Researcher: The target is a cupin domain-containing protein from Actinomycetota: MKAVFRQDASPVVDDEGVELRLAEIGGGMSAAFVRLPAGADLRPALKGLPDDLCQCPHWGYLLAGRLEMHTAHGRQEYRAGQAVYWAPGHAPVALEDTEYVDFSPTEEFRPVLDHLTGSK

The starting nanobody is: QVQLVETGGGLVQPGGSLRLSCTASGFTSDGWTSNWVRQAPGKGLEWLSSILGDGDRTLYADSVKGRFTISRDNAKNTLYLQMNSLQPDDTAVYFCAKTQIGRGFRVTTYWGQGTQVTVSS

The predicted pose of the binder on its target:
């Protein structure tokens, strides 16, 4: 059994209000702690992945704000207090200052993270 | 080289209107979030409004919702803020800013130099 504080998770991004911290949480899963300021749009960062979307499933909980999840079939809004499942093929856009935590399979997320860090 | 230049500021009476413009050069704003932010005398920065890179969403702070309208003209690479029903507490320097979260989660933000808006009798 394992627990992790946000401040102890490894920072991937922490700049200009955009924050992603990542920790392996056991059971082959990683926890992602995410903060996005209003208007933050992750679609440009996902370009080049299959369909220009994140194909790793996420299970999570919104702690604050409002988030629009874009898919091939449209977009759907989520807000603080909701537990969520985000199926493969998604990209987040913050409609307010937003904070959430999500959980994803560590090995399924690895190719997404590697792509986003931009090895060339 | 990248530049953002705001214009359209000035002196206006309470209840009046102004339209601010922000023209970008040295890059195209396609895929960038465009923002209006202001700083009143002696205060910190206050976010006002955003338009997303594909233009599909506009966002407003509660303080300006219903009075201010953000828009853009991609052919002119220009962002606008229509400000109506102006009051003395809208007096500030108004900045445009453009932000992208790109590959590597690199956050890039360009700022204009600002334009003064003064609402006074």

Modeller: All structures and outcomes here are computed predictions, untested by experiment.

Researcher: What do the binder edits D54E and R57S in CDR2 do, together with G104Y in CDR3?

Modeller: The predicted effect is negative. E54 still touches target R43 but loses the salt bridge, and S57 trades a salt bridge with target E68 for hydrogen bonds to E68 and R75. Y104 rests on target T117 and G118, without glycine's backbone hydrogen bond to L116. Any of these losses could contribute.

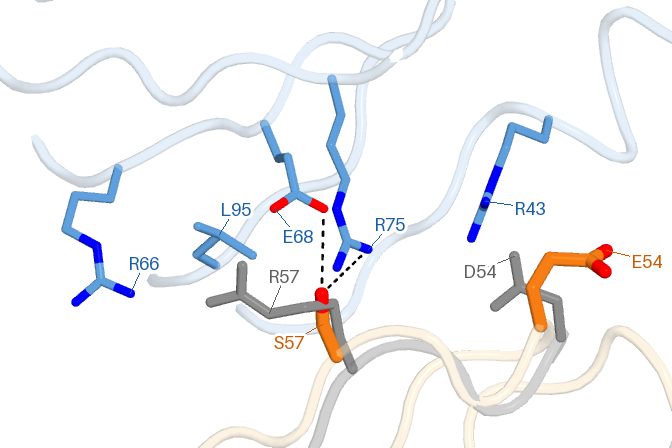
R57S and D54E near target R43, E68 and R75, with old side chains gray, new ones orange and target residues blue. Here and below, any dashes link polar atoms that lie close in one sampled model; the text follows the consensus of the predictions, so the two can differ.

Researcher: And L52D and D54E in CDR2, with G104S?

Modeller: This variant badly underperforms the start in silico. It cannot be placed reliably, so its contacts are unknown. The original L52 lies against target G39 and V93, where burying a charge may be costly, though that edit is not tested alone.

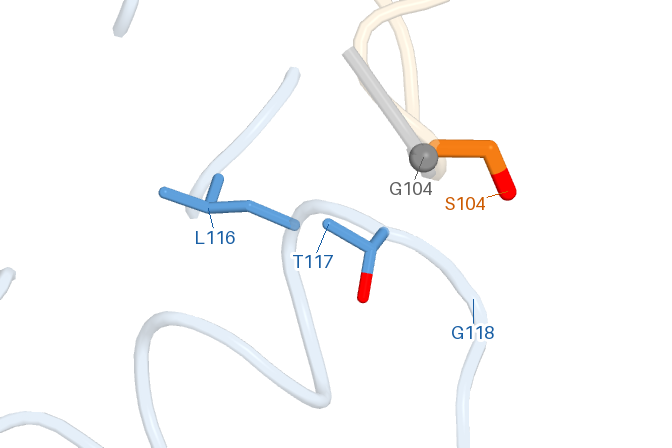
G104S beside target L116, T117 and G118.

Researcher: How about L59F in CDR2 and R103K in CDR3?

Modeller: The modelled interaction gets weaker. F59 keeps target L95 and adds G39, while K103 meets target H115, where arginine only grazed the surface. Elsewhere, binder T33 and W47 lose their packing against target G39 and A38, and binder T109 loses its hydrogen bond to target E16. Those losses may outweigh the local gains.

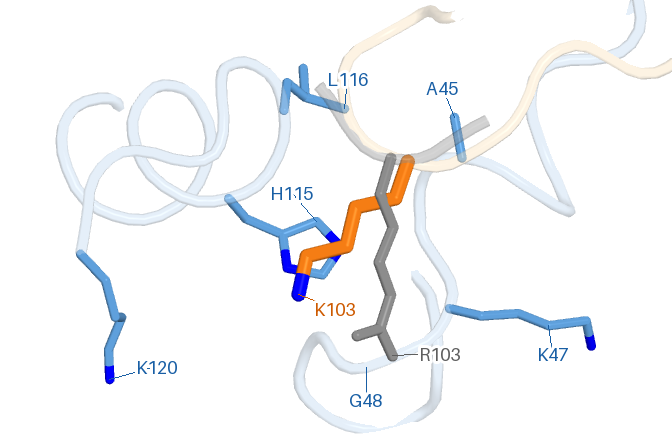
R103K with target A45, K47, H115 and L116.

Researcher: What happens with D56W in CDR2, plus G102V and F105I in CDR3?

Modeller: They are predicted to diminish binding sharply, and no dependable pose emerges. In the start, D56 forms a salt bridge with target R75, G102 skims target A45, and F105 nestles among target V13, L20, A45 and L116. Lost charge pairing, crowding or poorer hydrophobic fit could each be responsible.

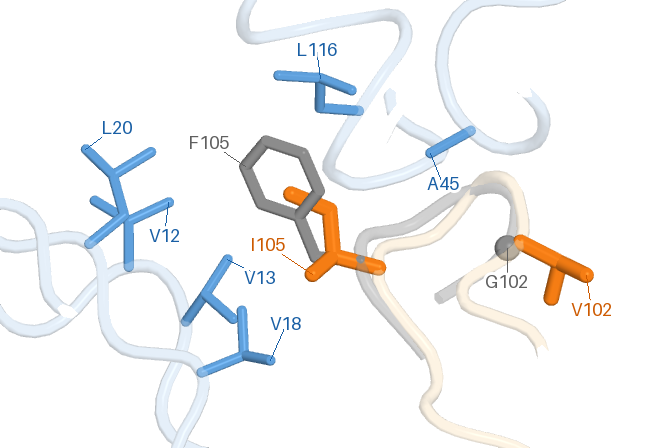
F105I and G102V among target V13, L20, A45 and L116.

Researcher: Suppose CDR2 takes L52F and R57Y, and CDR3 takes V107P?

Modeller: Predicted binding is about the same, so the start stays. F52 adds target D41 to its neighbours, and P107 adds target D15. Y57 gives up the salt bridge to target E68 but avoids the like charge of R66 and hydrogen-bonds to E68, H70 and R75. The broader contact brings no net benefit.

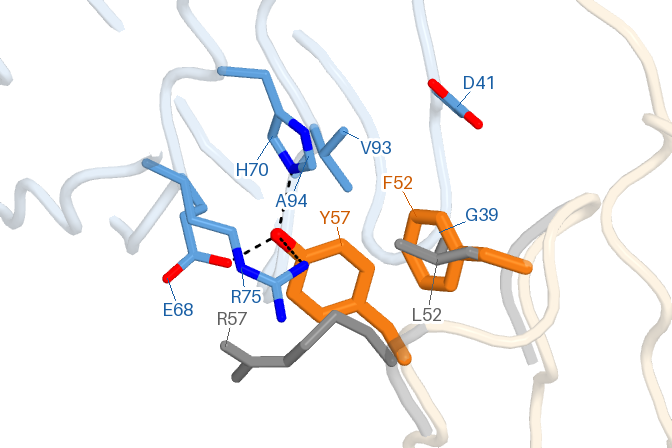
R57Y and L52F near target D41, E68, H70, R75 and V93.

Researcher: What does G31D in CDR1 do alone?

Modeller: The predicted effect is neutral, and the edit is not kept. Where glycine only brushed target P44, aspartate sits against it and forms a salt bridge with K47, while binder T33 loses its packing on target G39. The charge pair may only just repay the cost of shedding water.

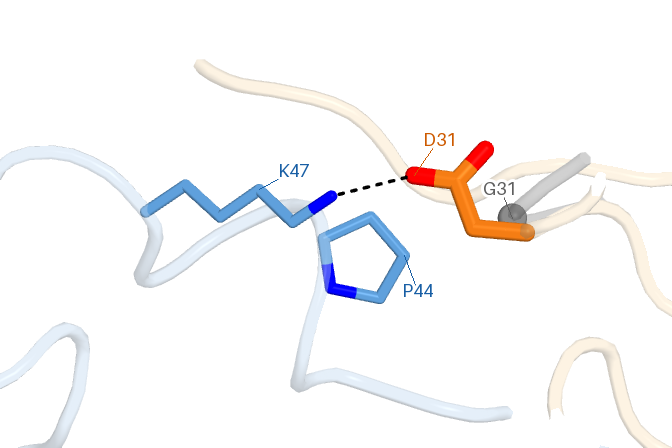
G31D beside target P44 and K47.

Researcher: And D56A, with I101L and F105I in CDR3?

Modeller: That combination underperforms in silico. A56 cannot form the salt bridge with target R75. L101 keeps its backbone hydrogen bond to target A45 but loses A40, and I105 loses target L20 and A45 while gaining a backbone bond to L116. Charge pairing and packing change together, so the cause is unresolved.

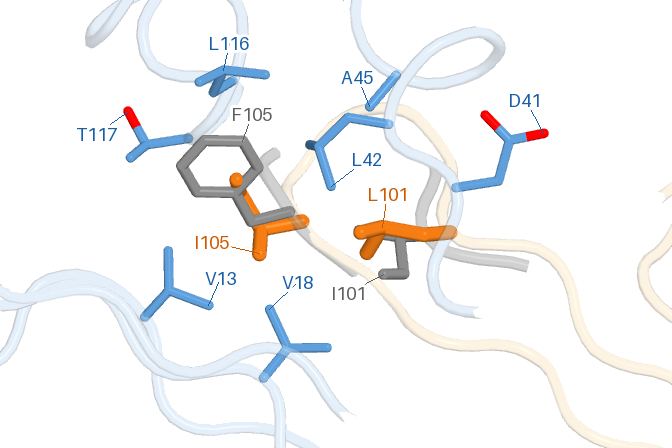
F105I and I101L with target V13, V18, L42, A45 and L116.

Researcher: What about V107I by itself, in CDR3?

Modeller: It is predicted to boost binding, giving a new best design so far. Isoleucine keeps valine's contacts with target E16 and V18 and reaches D15, suggesting that its extra carbon fills this edge better. Nearby contacts shift too: binder R103 gains target H115, while binder I101 and F105 lose target V18 and A45, respectively.

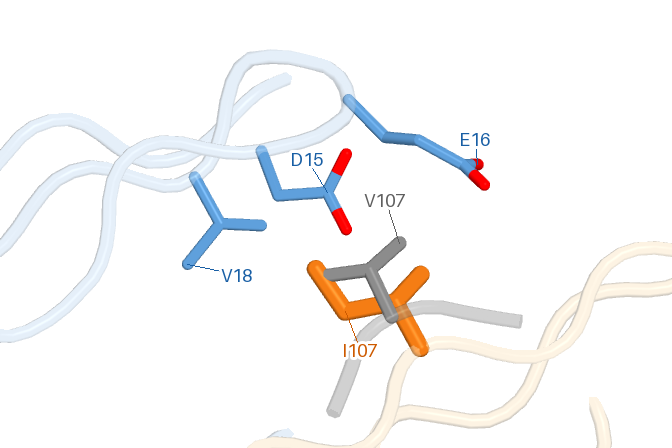
V107I against target D15, E16 and V18.

Researcher: With I107 in place, what does T109N in CDR3 do?

Modeller: The modelled interaction holds steady, and T109 stays. Both threonine and asparagine hydrogen-bond to target E16, so either small polar donor seems adequate.

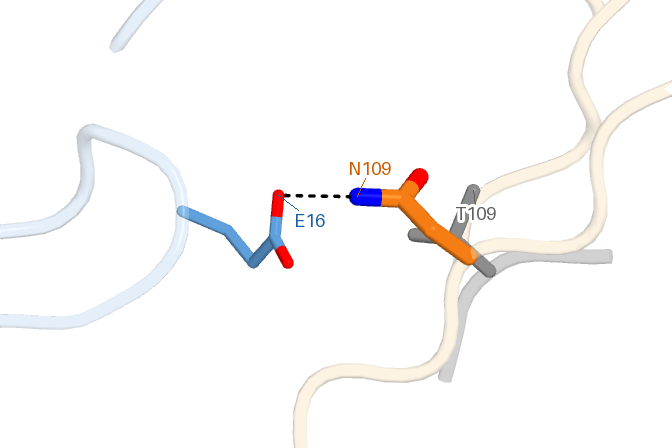
T109N next to target E16.

Researcher: How do G31D, D56N and I101V fare, one in each CDR?

Modeller: Their predicted effect is negative. D31 again pairs with target K47, but N56 reduces the salt bridge with target R75 to a hydrogen bond. The shorter V101 keeps target L42 and the backbone bond to A45, yet loses A40. As with D56A and I101L, the lost charge and altered packing cannot be separated.

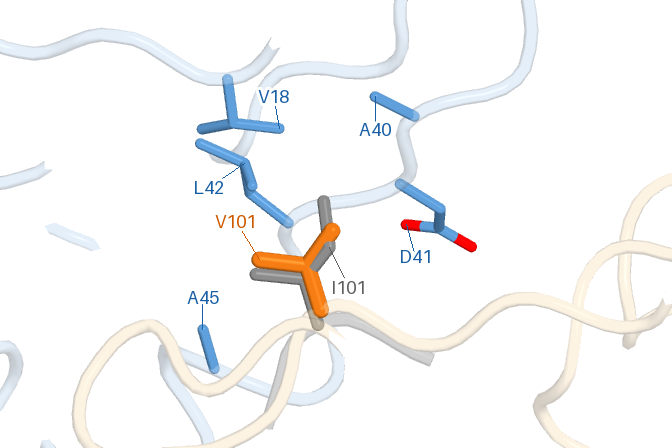
I101V near target A40, L42 and A45.

Researcher: What if G31D comes with its CDR1 neighbour W32F?

Modeller: This pair outperforms the best design so far in silico, and both edits carry forward. D31 makes its familiar contacts with target P44 and K47, while neither aromatic residue at binder position 32 touches the target consistently. G31D alone was neutral in the start, so the smaller ring might help the loop settle, but the contacts do not explain the difference.

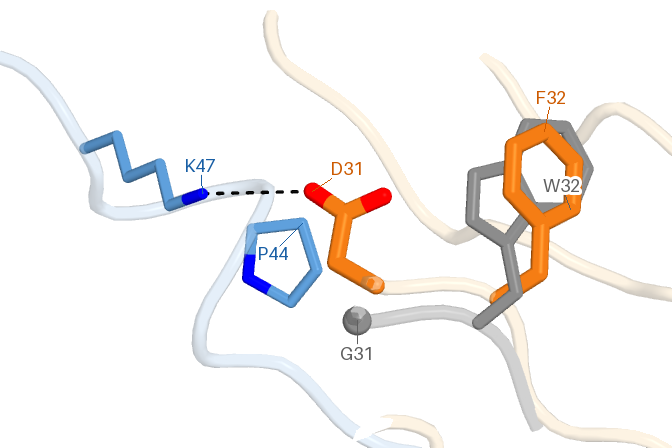
G31D and W32F with target P44 and K47.

Researcher: What comes of G102F and F105W in CDR3?

Modeller: The modelled interaction gets much weaker. W105 retains phenylalanine's contacts and adds a hydrogen bond to target T117, while F102, like glycine, hardly reaches target P44 and A45. These contacts do not account for the drop. Perhaps the loop needs glycine's backbone freedom, or the larger rings strain it.

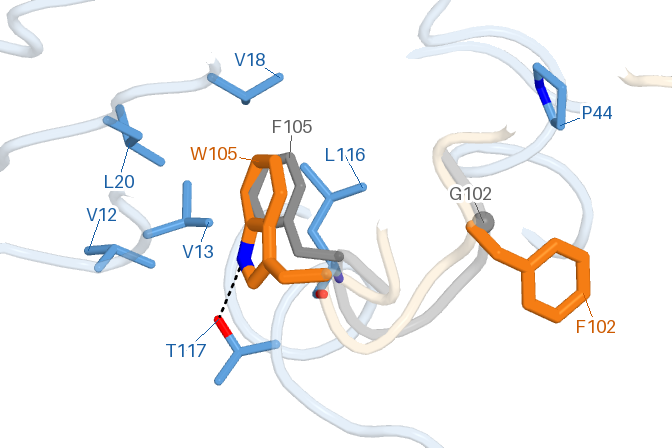
F105W and G102F near target V13, L20, P44, L116 and T117.

Researcher: And R57Y in CDR2, with G104E and F105N in CDR3?

Modeller: Together they are predicted to diminish binding. Y57 exchanges salt bridges with target E68 and E77 for hydrogen bonds to E68, H70 and R75, and E104 adds a backbone bond to target H115. N105 keeps its backbone bond to target L116 but loses the packing against V12, V13, L20, L42 and L116. A polar residue on that hydrophobic patch is a plausible cause, though not an isolated one.

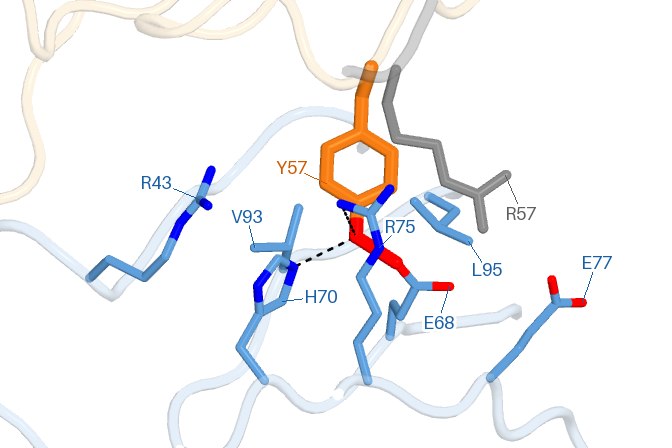
R57Y among target E68, H70, R75 and E77.

Researcher: How about T33V in CDR1, with Q100L and F105L in CDR3?

Modeller: The predicted effect is positive, and all three join the best design so far. V33 loses threonine's hydrogen bond to the backbone of target G39. L100 lies against target P44 as glutamine did, perhaps suiting that nonpolar ring better. L105 covers less than phenylalanine but holds target V13 and L116, including the backbone bond. With contacts mostly lost, they do not explain the gain, and no single edit can take credit.

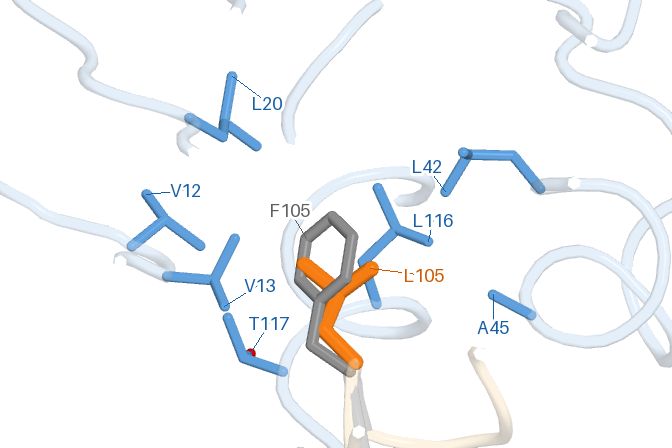
F105L with target V12, V13, L20, L42 and L116.

Researcher: What does R103P do in that CDR3?

Modeller: It performs about equally in silico and is not adopted. Arginine only grazes target A45, and proline only grazes P44 and A45, so this side chain appears to contribute little here.

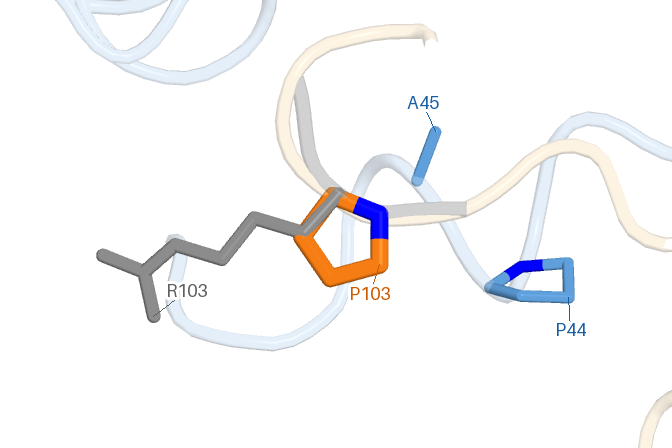
R103P near target P44 and A45.

Researcher: And L52M in CDR2?

Modeller: Expected binding hardly moves, so L52 remains. Methionine keeps target V93 and also touches G39. Along with the variant containing L52F, this suggests that several hydrophobic shapes fit.

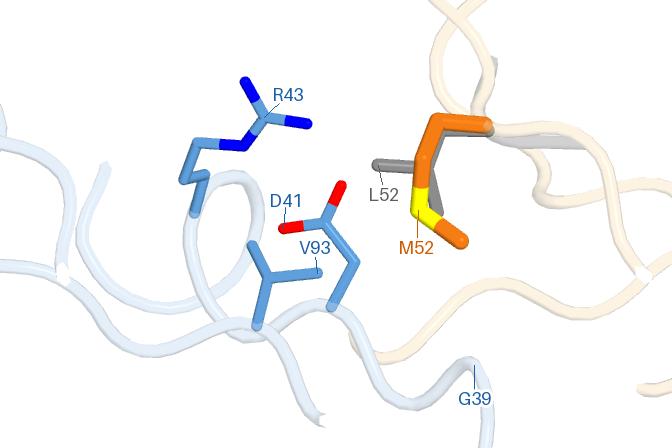
L52M beside target G39 and V93.

Researcher: What about V33Y in CDR1, with G102E and G104I in CDR3?

Modeller: The predicted effect is strongly negative, with no trustworthy placement on the target. Beforehand, V33 lightly touches target G39 and D41, G102 skims target A45, and G104 bonds to the backbone of target L116. Each edit adds bulk, so crowding or a distorted loop is plausible.

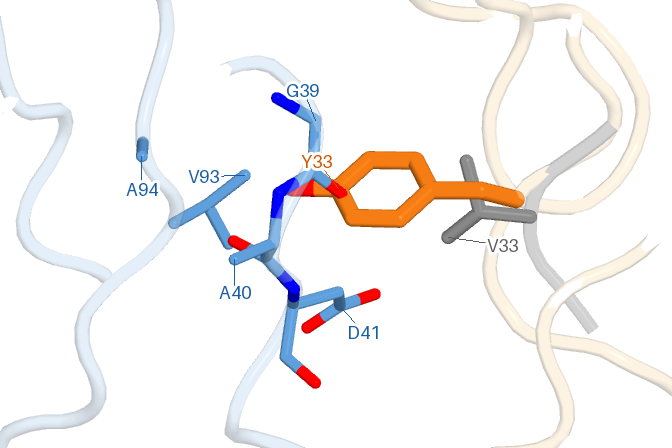
V33Y, overlaid on the earlier design's pose, near target G39, A40, D41 and V93.

Researcher: What happens with S29D and the reversal D31G, both in CDR1?

Modeller: The modelled interaction is essentially unchanged, and neither edit is kept. Binder position 29 has no lasting target contact either way. G31 gives up the salt bridge to target K47 and most contact with P44, again suggesting that this charge pair is dispensable.

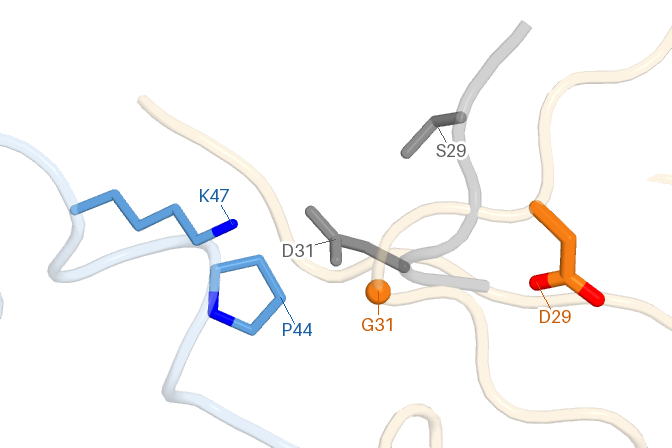
D31G and S29D with target P44 and K47.

Researcher: Which design is best overall?

Modeller: The one carrying G31D, W32F, T33V, Q100L, F105L and V107I. It far outperforms the start in silico, with a confidently predicted interface. Its sequence is: QVQLVETGGGLVQPGGSLRLSCTASGFTSDDFVSNWVRQAPGKGLEWLSSILGDGDRTLYADSVKGRFTISRDNAKNTLYLQMNSLQPDDTAVYFCAKTLIGRGLRITTYWGQGTQVTVSS

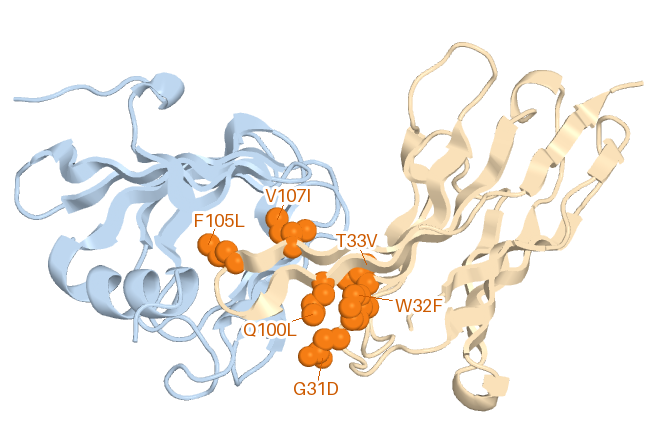
The final complex, with the target pale blue, the binder pale orange and side chains that differ from the start as orange spheres.

Researcher: So what does this target want from a binder?

Modeller: The predictions favor medium-sized aliphatic side chains in CDR3: L100 on target P44, I101 on target A40 and L42, L105 on target V13 and L116, and I107 along target D15, E16 and V18. Only I107 has its benefit isolated. Backbone hydrogen bonds tie binder I101 to target A45, and binder G104 and L105 to target L116, while a small polar residue at binder position 109 serves target E16.

In CDR2, they favor keeping D54 and D56 opposite target R43 and R75, with hydrophobic residues at binder positions 52 and 59 against target V93 and L95. Binder R57 pairs with target E68 and E77, though tyrosine may be tolerated there.

They argue against replacing binder G102 or G104, removing the charge at 56, or putting a polar residue at 52 or 105, although each warning comes from combined edits. Extra contacts alone are a poor guide, since larger rings and an added salt bridge often bring no predicted gain.